Engineer: This site on thioredoxin puts an exposed tryptophan and a nonpolar patch beside acidic side chains and open backbone groups. How does one nanobody suit both kinds of surface?

The target sequence is MVHKVAKKAEFDSILKSHERVAVDFTATWCGPCKMIGPKFEKLAEKYSSIKFIKVDVDENSETSEAHGISAMPTFKFFKNGLEVDKLVGANEGELDKRLLNLASL

The starting nanobody is QVQLVETGGGLVQPGGSLRLSCAASGFTFSKTRSGWARQVPGKGLEWVSRIAGDGTTRYQDSVKGRFTISRDNAKSTVYLQMNSLKPEDTAVYYCAKWVLIDGIYRLLWGQGTQVTVSS

Computed backbone of the complex, before any changes:
């Protein structure tokens, strides 16, 4: 189950406490986000070494603004608290490839 | 071509009021979030107010009680009513809205309108 992070303080804490983090930046009104969301949830089961979280850009605007989110869906990938990759758009194959790469870093 | 156009800026005395308008063209107003941000001289861009698709509003603490965001979906327009203006409200005000373009939601920005609060 992918955890929805409602506060920037919690988001920052997760980045500090987990070696690998994948983030789904999403919104309730975003059709493409709704399509890819279940696939991100399924991929979380495949990549147990990666912490999967999601951020609703309306609910947690402080986090989405701090990370420069200007397109959705946007996935960001972090290693040791640093952004190492980004994917814009609802593409399951690309999402899987980016997660595989993150798991190997 | 999709675009947002701001109007209603100008010079106003402290304590005065202005009403900014943000008109959308090239697309139908959707249930996506819209908002107003401002660029204060010597500072970065900061959000002032936002209105969600369901009508829920949010405000920066410094403008609460003084500014009111609203929208008219029939006119594809978002408004910012600014009352009790202070010199620190001087900025270029931009509207922004999430717009679906080629299967991706993107944050679209207007050109901006100057608000100057000075005695």
């Amino acid at each position: 189950m992918v955890h929805k992070v409602a506060k920037k303080a919690e988001f920052d804490s997760i980045l500090k406490s987990h070696e690998r983090v994948a983030v789904d930046f999403t919104a309730t009104w975003c059709g493409p986000c709704k399509m890819i969301g279940p696939k991100f949830e399924k991929l979380a089961e495949k990549y147990s070494s990666i912490k999967f979280i999601k951020v609703d850009v309306d609910e947690n605007s402080e986090t989405s603004e701090a990370h420069g989110i200007s397109a959705m869906p946007t996935f960001k990938f972090f290693k040791n608290g640093l952004e190492v990759d980004k994917l814009v758009g609802a593409n399951e194959g690309e999402l899987d490839k980016r997660l595989l790469n993150l798991a190997s870093l | 071509q999709v675009q947002l156009v701001e109007t209603g800026g100008g010079l106003v005395q402290p304590g005065g009021s202005l009403r900014l308008s943000c008109a959308a063209s090239g697309f139908t107003f959707s249930k996506t979030r819209s908002g107003w941000a401002r660029q204060v001289p010597g500072k970065g861009l900061e959000w002032v107010s936002r209105i969600a698709g369901d009508g829920t509003t949010r405000y920066q603490d410094s403008v609460k009680g003084r500014f009111t965001i609203s929208r008219d979906n029939a006119k594809s327009t978002v408004y910012l009513q600014m009352n009790s203006l202070k010199p620190e409200d001087t900025a270029v005000y931009y509207c922004a809205k999430w717009v679906l373009i080629d299967g991706i939601y993107r944050l679209l920005w207007g050109q901006g309108t100057q608000v100057t609060v000075s005695s």

Analyst: It starts with CDR3 against the target's Trp29 and Ser70 to Met72 loop, and with arginines from CDR1 and CDR2 facing the target's Asp58 and Glu65. Numbering is sequential along each chain, with no antibody scheme. Every structure and effect on binding here comes from computation, not experiment.

Engineer: Is changing the binder's Arg106 to Ser, in CDR3, expected to increase affinity?

Analyst: No, a decrease is expected. Arg106 only grazes the target's Ser70 and Ala71, yet the serine design has no reliable placement on the target. Those light contacts don't explain the loss.

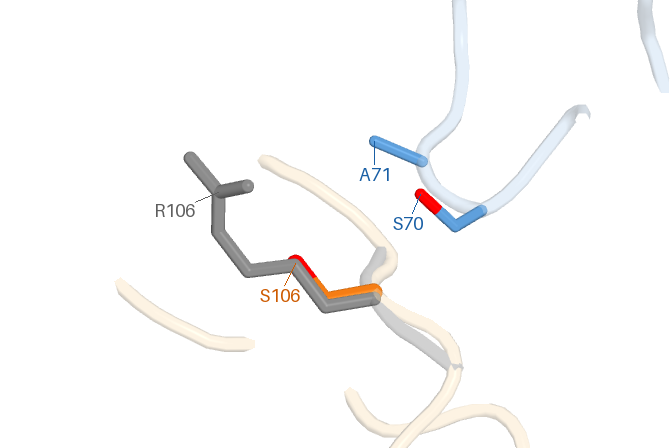
Arg106 to Ser, with the old side chain gray, the new one orange, and the target's Ser70 and Ala71 blue. These views use one predicted model apiece and draw its polar contacts as dashes; only those that persist from model to model count as bonds in the text.

Engineer: How does Arg106 to Gly change binding?

Analyst: It sharply erodes predicted binding, and no dependable bound structure emerges. Glycine may make CDR3 too flexible, which would fit its faring worse than serine.

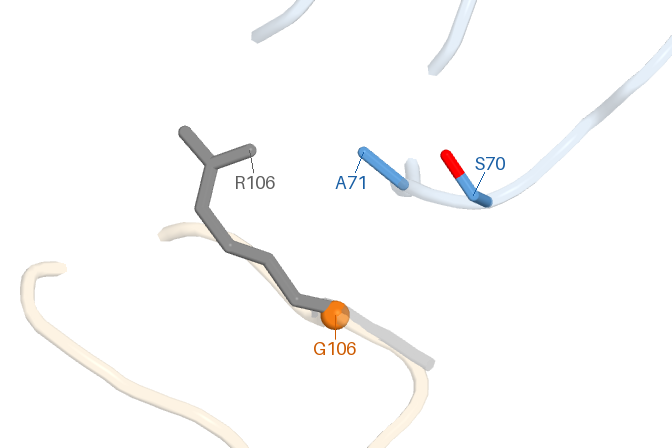
Arg106 to Gly beside the target's Ser70 and Ala71.

Engineer: If the binder carried Arg33 to Lys in CDR1 and Ile104 to His in CDR3, would binding get stronger?

Analyst: No, it is predicted to weaken greatly. Arg33 forms a salt bridge with the target's Asp58 and a hydrogen bond to its Val57 backbone, while Ile104 rests against its Val88. Lysine offers fewer hydrogen-bonding options and histidine is more polar, but the design cannot be placed with confidence, and neither change can be singled out.

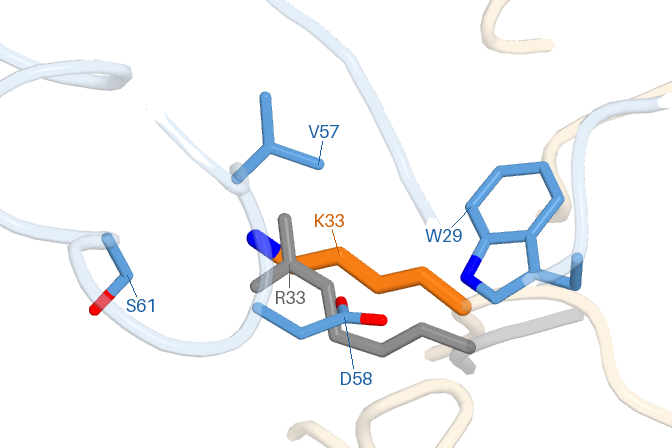
Arg33 to Lys near the target's Trp29, Val57, Asp58 and Ser61.

Engineer: Should Tyr105 to Met, in CDR3, raise affinity?

Analyst: Yes, an increase is expected, and this becomes the running best. Methionine keeps tyrosine's contacts with the target's Trp29 and Cys30 and the backbone hydrogen bond to Met72, while its packing shifts from Pro32 to Met72. A slim, flexible side chain may fit this nonpolar patch more easily than a ring.

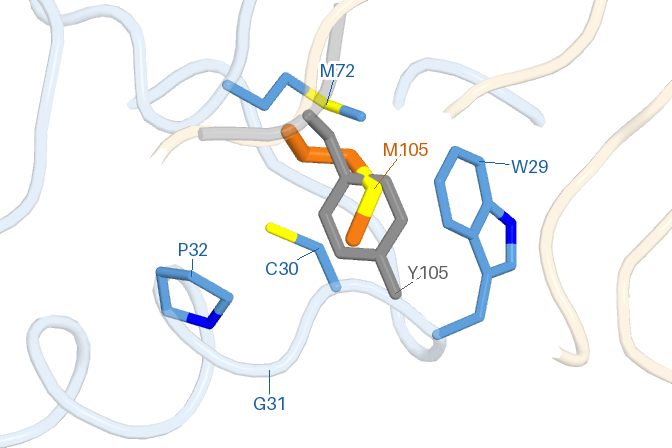
Tyr105 to Met among the target's Trp29, Cys30, Pro32 and Met72.

Engineer: What does taking that Met105 to Trp do to binding?

Analyst: It erodes modelled binding, so methionine stays. Tryptophan touches the same target residues and keeps the backbone bond. Elsewhere, the binder's Trp47 gains a hydrogen bond to the target's Glu65, but its Leu100 leaves the target's Pro32. The bulky ring may nudge CDR3 out of position.

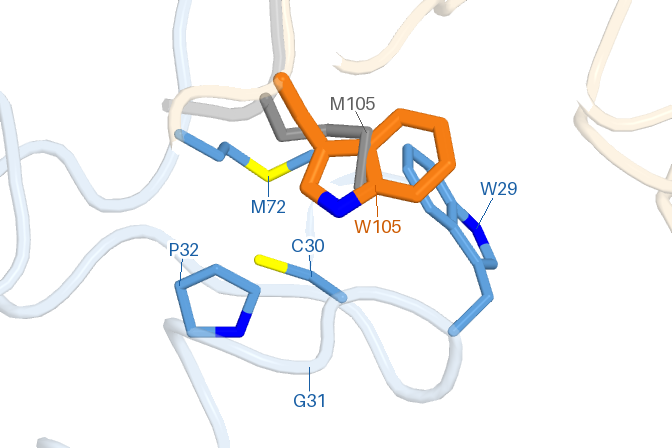
Met105 to Trp among the target's Trp29, Cys30, Pro32 and Met72.

Engineer: Would the binder hold more tightly with Arg33 to Met and Met105 to Tyr?

Analyst: No, it would be expected to weaken instead. Met33 cannot make arginine's polar bonds and only brushes the target's Trp29 and Asp58. Tyr105 contacts the target's Trp29, Cys30, Pro32 and Met72, but tyrosine already trails methionine there, so both changes may contribute.

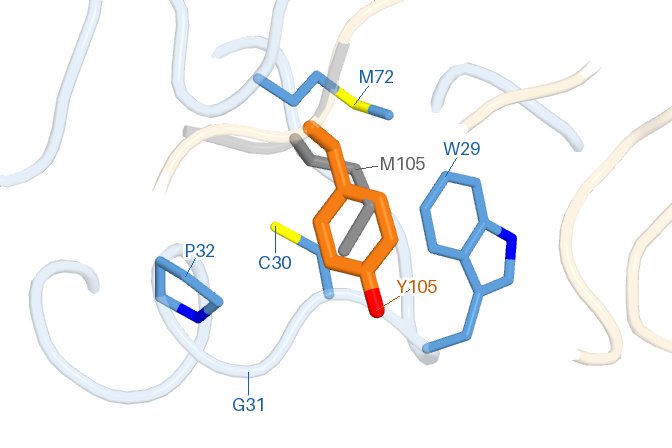
Met105 to Tyr beside the target's Trp29, Cys30, Pro32 and Met72.

Engineer: Is Trp98 to Lys, in CDR3, expected to increase affinity?

Analyst: No, a large decrease is expected. Trp98 spans the target's Trp29, Ile69, Ser70, Ala71 and Met72, and with lysine the binder finds no convincing position. The likely cost is trading a broad nonpolar surface for a charge that is hard to bury.

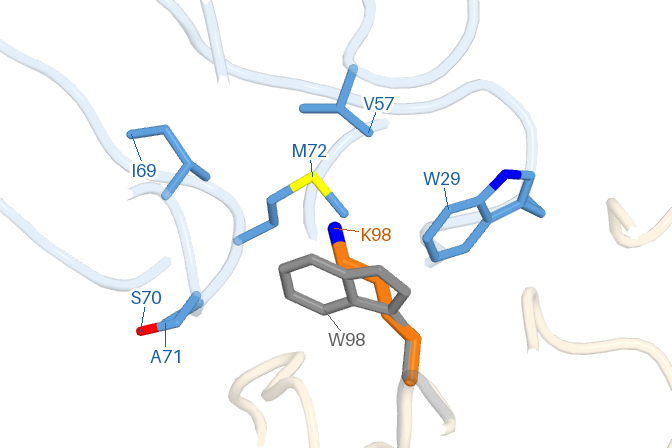
Trp98 to Lys, overlaid on the earlier design's pose, with the target's Trp29, Val57 and Ile69 to Met72.

Engineer: How does Thr32 to Asp, in CDR1, affect binding?

Analyst: It leaves predicted binding about as is, and is not kept. Threonine lies against the target's Trp29, whereas aspartate finds no lasting partner. The binder's Ile104 gains contact with the target's Gly89, perhaps offsetting other losses: Arg33 no longer bonds to the target's Val57, and Trp98 leaves its Ile69.

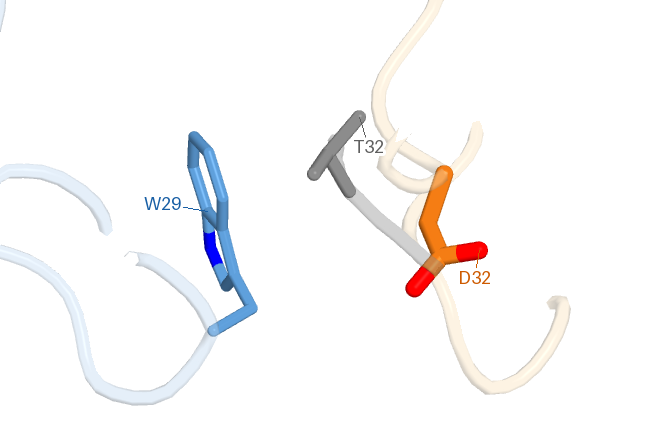
Thr32 to Asp beside the target's Trp29.

Engineer: With Lys31 to Trp, next door in CDR1, would binding get stronger?

Analyst: No, computed binding stays about the same, so lysine remains. Tryptophan packs against the target's Trp29, which lysine only skims, but the added contact brings no evident benefit.

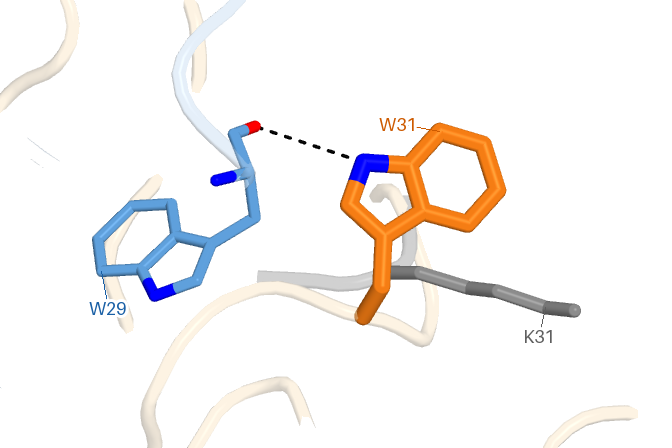
Lys31 to Trp beside the target's Trp29.

Engineer: Should changing the binder's Ile104 to Val increase affinity?

Analyst: No, little change is expected, and isoleucine stays. The shorter valine trades packing against the target's Val88 for glancing contacts with Ala71, Met72, Val88 and Gly89. This spot seems to accept either branched side chain.

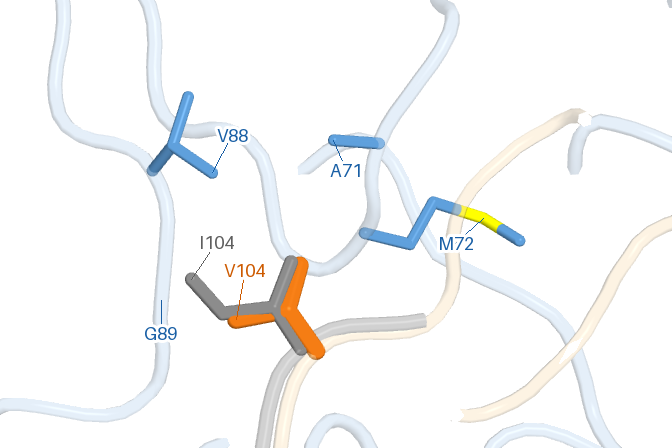
Ile104 to Val near the target's Ala71, Met72, Val88 and Gly89.

Engineer: What do Thr32 to Ser in CDR1 and Leu100 to Asp in CDR3 do together?

Analyst: They erode predicted binding. Serine keeps threonine's contact with the target's Trp29, but aspartate hardly reaches the target's Pro32, where leucine packs. A charge beside that nonpolar ring is the likelier cause, though neither change is tried alone.

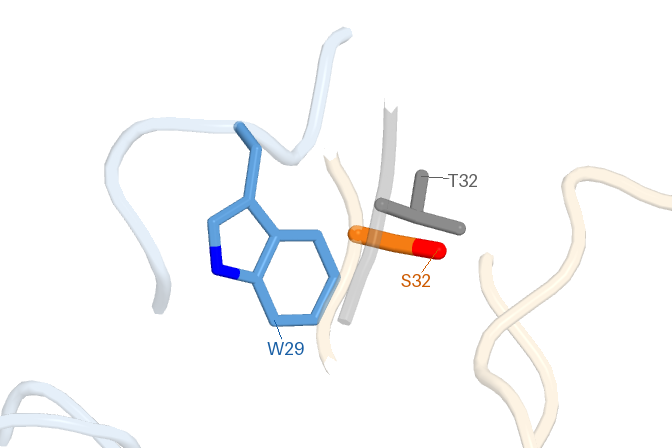
Thr32 to Ser beside the target's Trp29.

Engineer: If the binder carried Arg33 to Gln, would it bind more strongly?

Analyst: Yes, it is predicted to, and Gln33 joins Met105 in the running best. Glutamine keeps the hydrogen bond to the target's Val57 backbone, replaces the Asp58 salt bridge with a hydrogen bond, and adds packing against Trp29. The binder's Gly53 backbone also gains a bond to that aspartate, and its Trp47 settles against the target's Glu65. Well-placed hydrogen bonds apparently matter more here than charge.

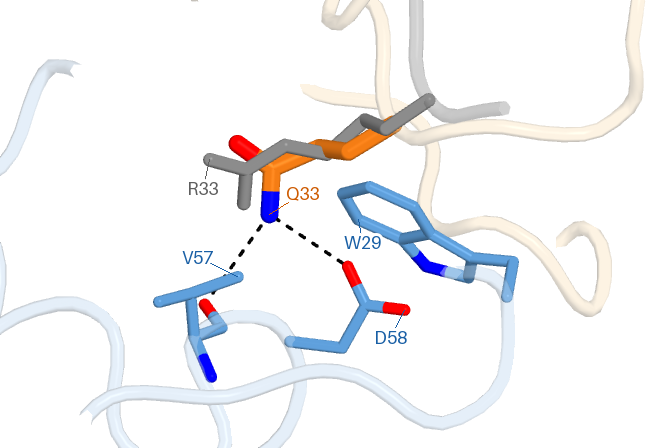
Arg33 to Gln with the target's Trp29, Val57 and Asp58.

Engineer: Are Met105 to Ile and Arg106 to Thr, together in CDR3, expected to raise affinity?

Analyst: No, a large drop is expected. The design has no trustworthy bound arrangement, so the fate of methionine's packing and its backbone bond to the target's Met72 is unclear. Two adjacent beta-branched residues may distort the loop, but replacing Arg106 is already costly alone, so isoleucine need not be responsible.

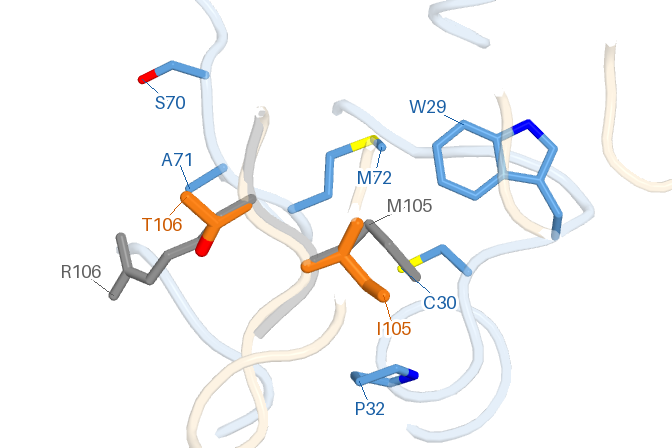
Met105 to Ile and Arg106 to Thr near the target's Trp29, Cys30, Pro32 and Ser70 to Met72.

Engineer: How do Ala52 to His and Arg58 to Asn, both in CDR2, change binding?

Analyst: They boost modelled binding, and both enter the running best. Histidine keeps alanine's packing against the target's Asp58 and adds a hydrogen bond to its backbone. The binder's Arg58 by now only brushes the target's Asp58, Glu59 and Ser61, and asparagine makes no stable contact. The binder's Arg50 also gains packing against that serine. The new hydrogen bond is a plausible cause, but the credit belongs to the pair.

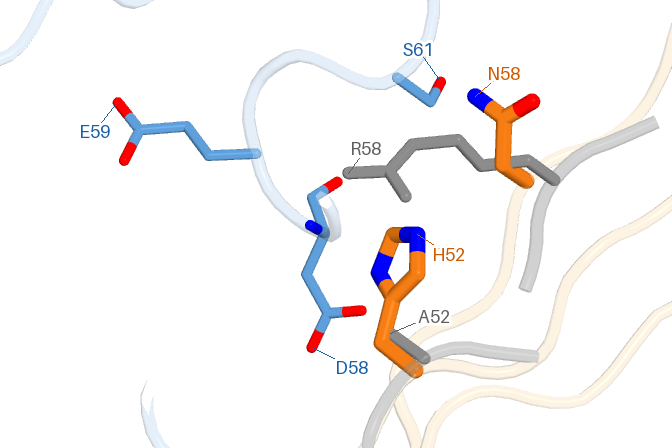
Ala52 to His and Arg58 to Asn near the target's Asp58, Glu59 and Ser61.

Engineer: Would Arg50 to Glu with Gly53 to Ala, also in CDR2, strengthen binding?

Analyst: No, predicted binding weakens greatly, and the binder's placement becomes uncertain. Arg50 forms a salt bridge with the target's Glu65, which glutamate would probably repel. Alanine might also disturb the backbone bond from Gly53 to the target's Asp58.

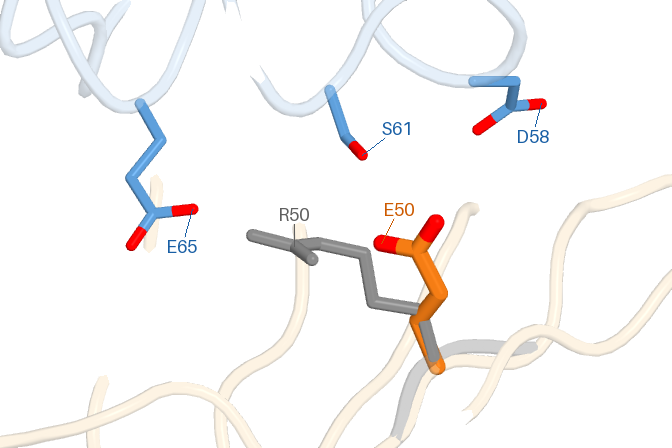
Arg50 to Glu, overlaid on the earlier design's pose, with the target's Asp58, Ser61 and Glu65.

Engineer: Is changing the binder's Trp98 to Phe expected to increase affinity?

Analyst: No, about the same affinity is expected, so tryptophan stays. Phenylalanine still contacts the target's Trp29, Ser70 and Met72 but gives up Ile69 and Ala71, and the binder's Arg50 loses its packing against the target's Ser61. A smaller aromatic ring seems sufficient where lysine is not.

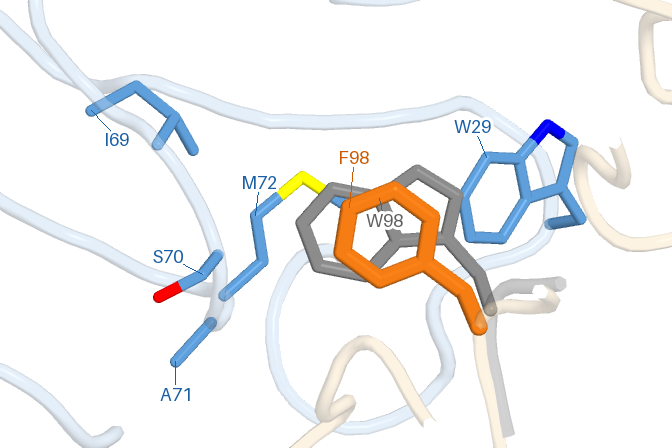
Trp98 to Phe among the target's Trp29 and Ile69 to Met72.

Engineer: Which design comes out best overall?

Analyst: The one carrying Arg33 to Gln, Ala52 to His, Arg58 to Asn and Tyr105 to Met. Its predicted binding is far better than the starting design's, with moderate confidence in the modelled interface.

Its sequence is QVQLVETGGGLVQPGGSLRLSCAASGFTFSKTQSGWARQVPGKGLEWVSRIHGDGTTNYQDSVKGRFTISRDNAKSTVYLQMNSLKPEDTAVYYCAKWVLIDGIMRLLWGQGTQVTVSS

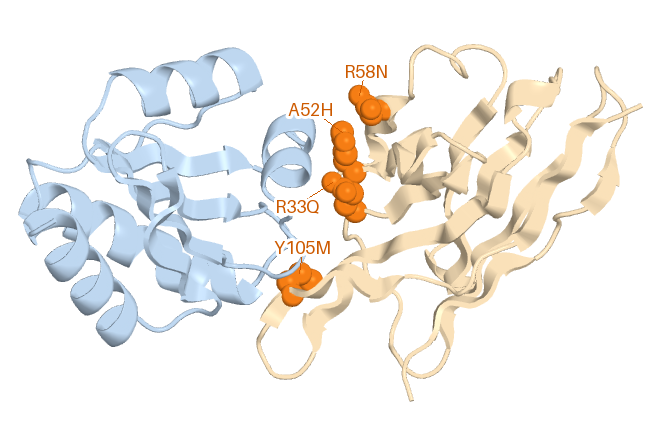
The whole final complex, with the target pale blue, the binder pale orange, and side chains that differ from the start as orange spheres.

Engineer: So what does this target want from a binder?

Analyst: Against the target's Trp29 and Met72, the predictions favor an aromatic ring at binder position 98 and methionine over a ring at 105. Nonpolar residues at 100 and 104 cover the target's Pro32 and Val88, while the backbone at 105 and 107 pairs with its Met72 and Ser70. On the acidic side, they favor the binder's Gln33 and His52, the latter alongside Asn58, for hydrogen bonds around the target's Asp58, with the binder's Gly53 assisting and its Arg50 facing the target's Glu65.

They disfavor lysine at binder position 98 and serine or glycine at 106, however light that arginine's contacts look. Acidic residues at 50 and 100 also seem best avoided, though that evidence comes only from paired changes.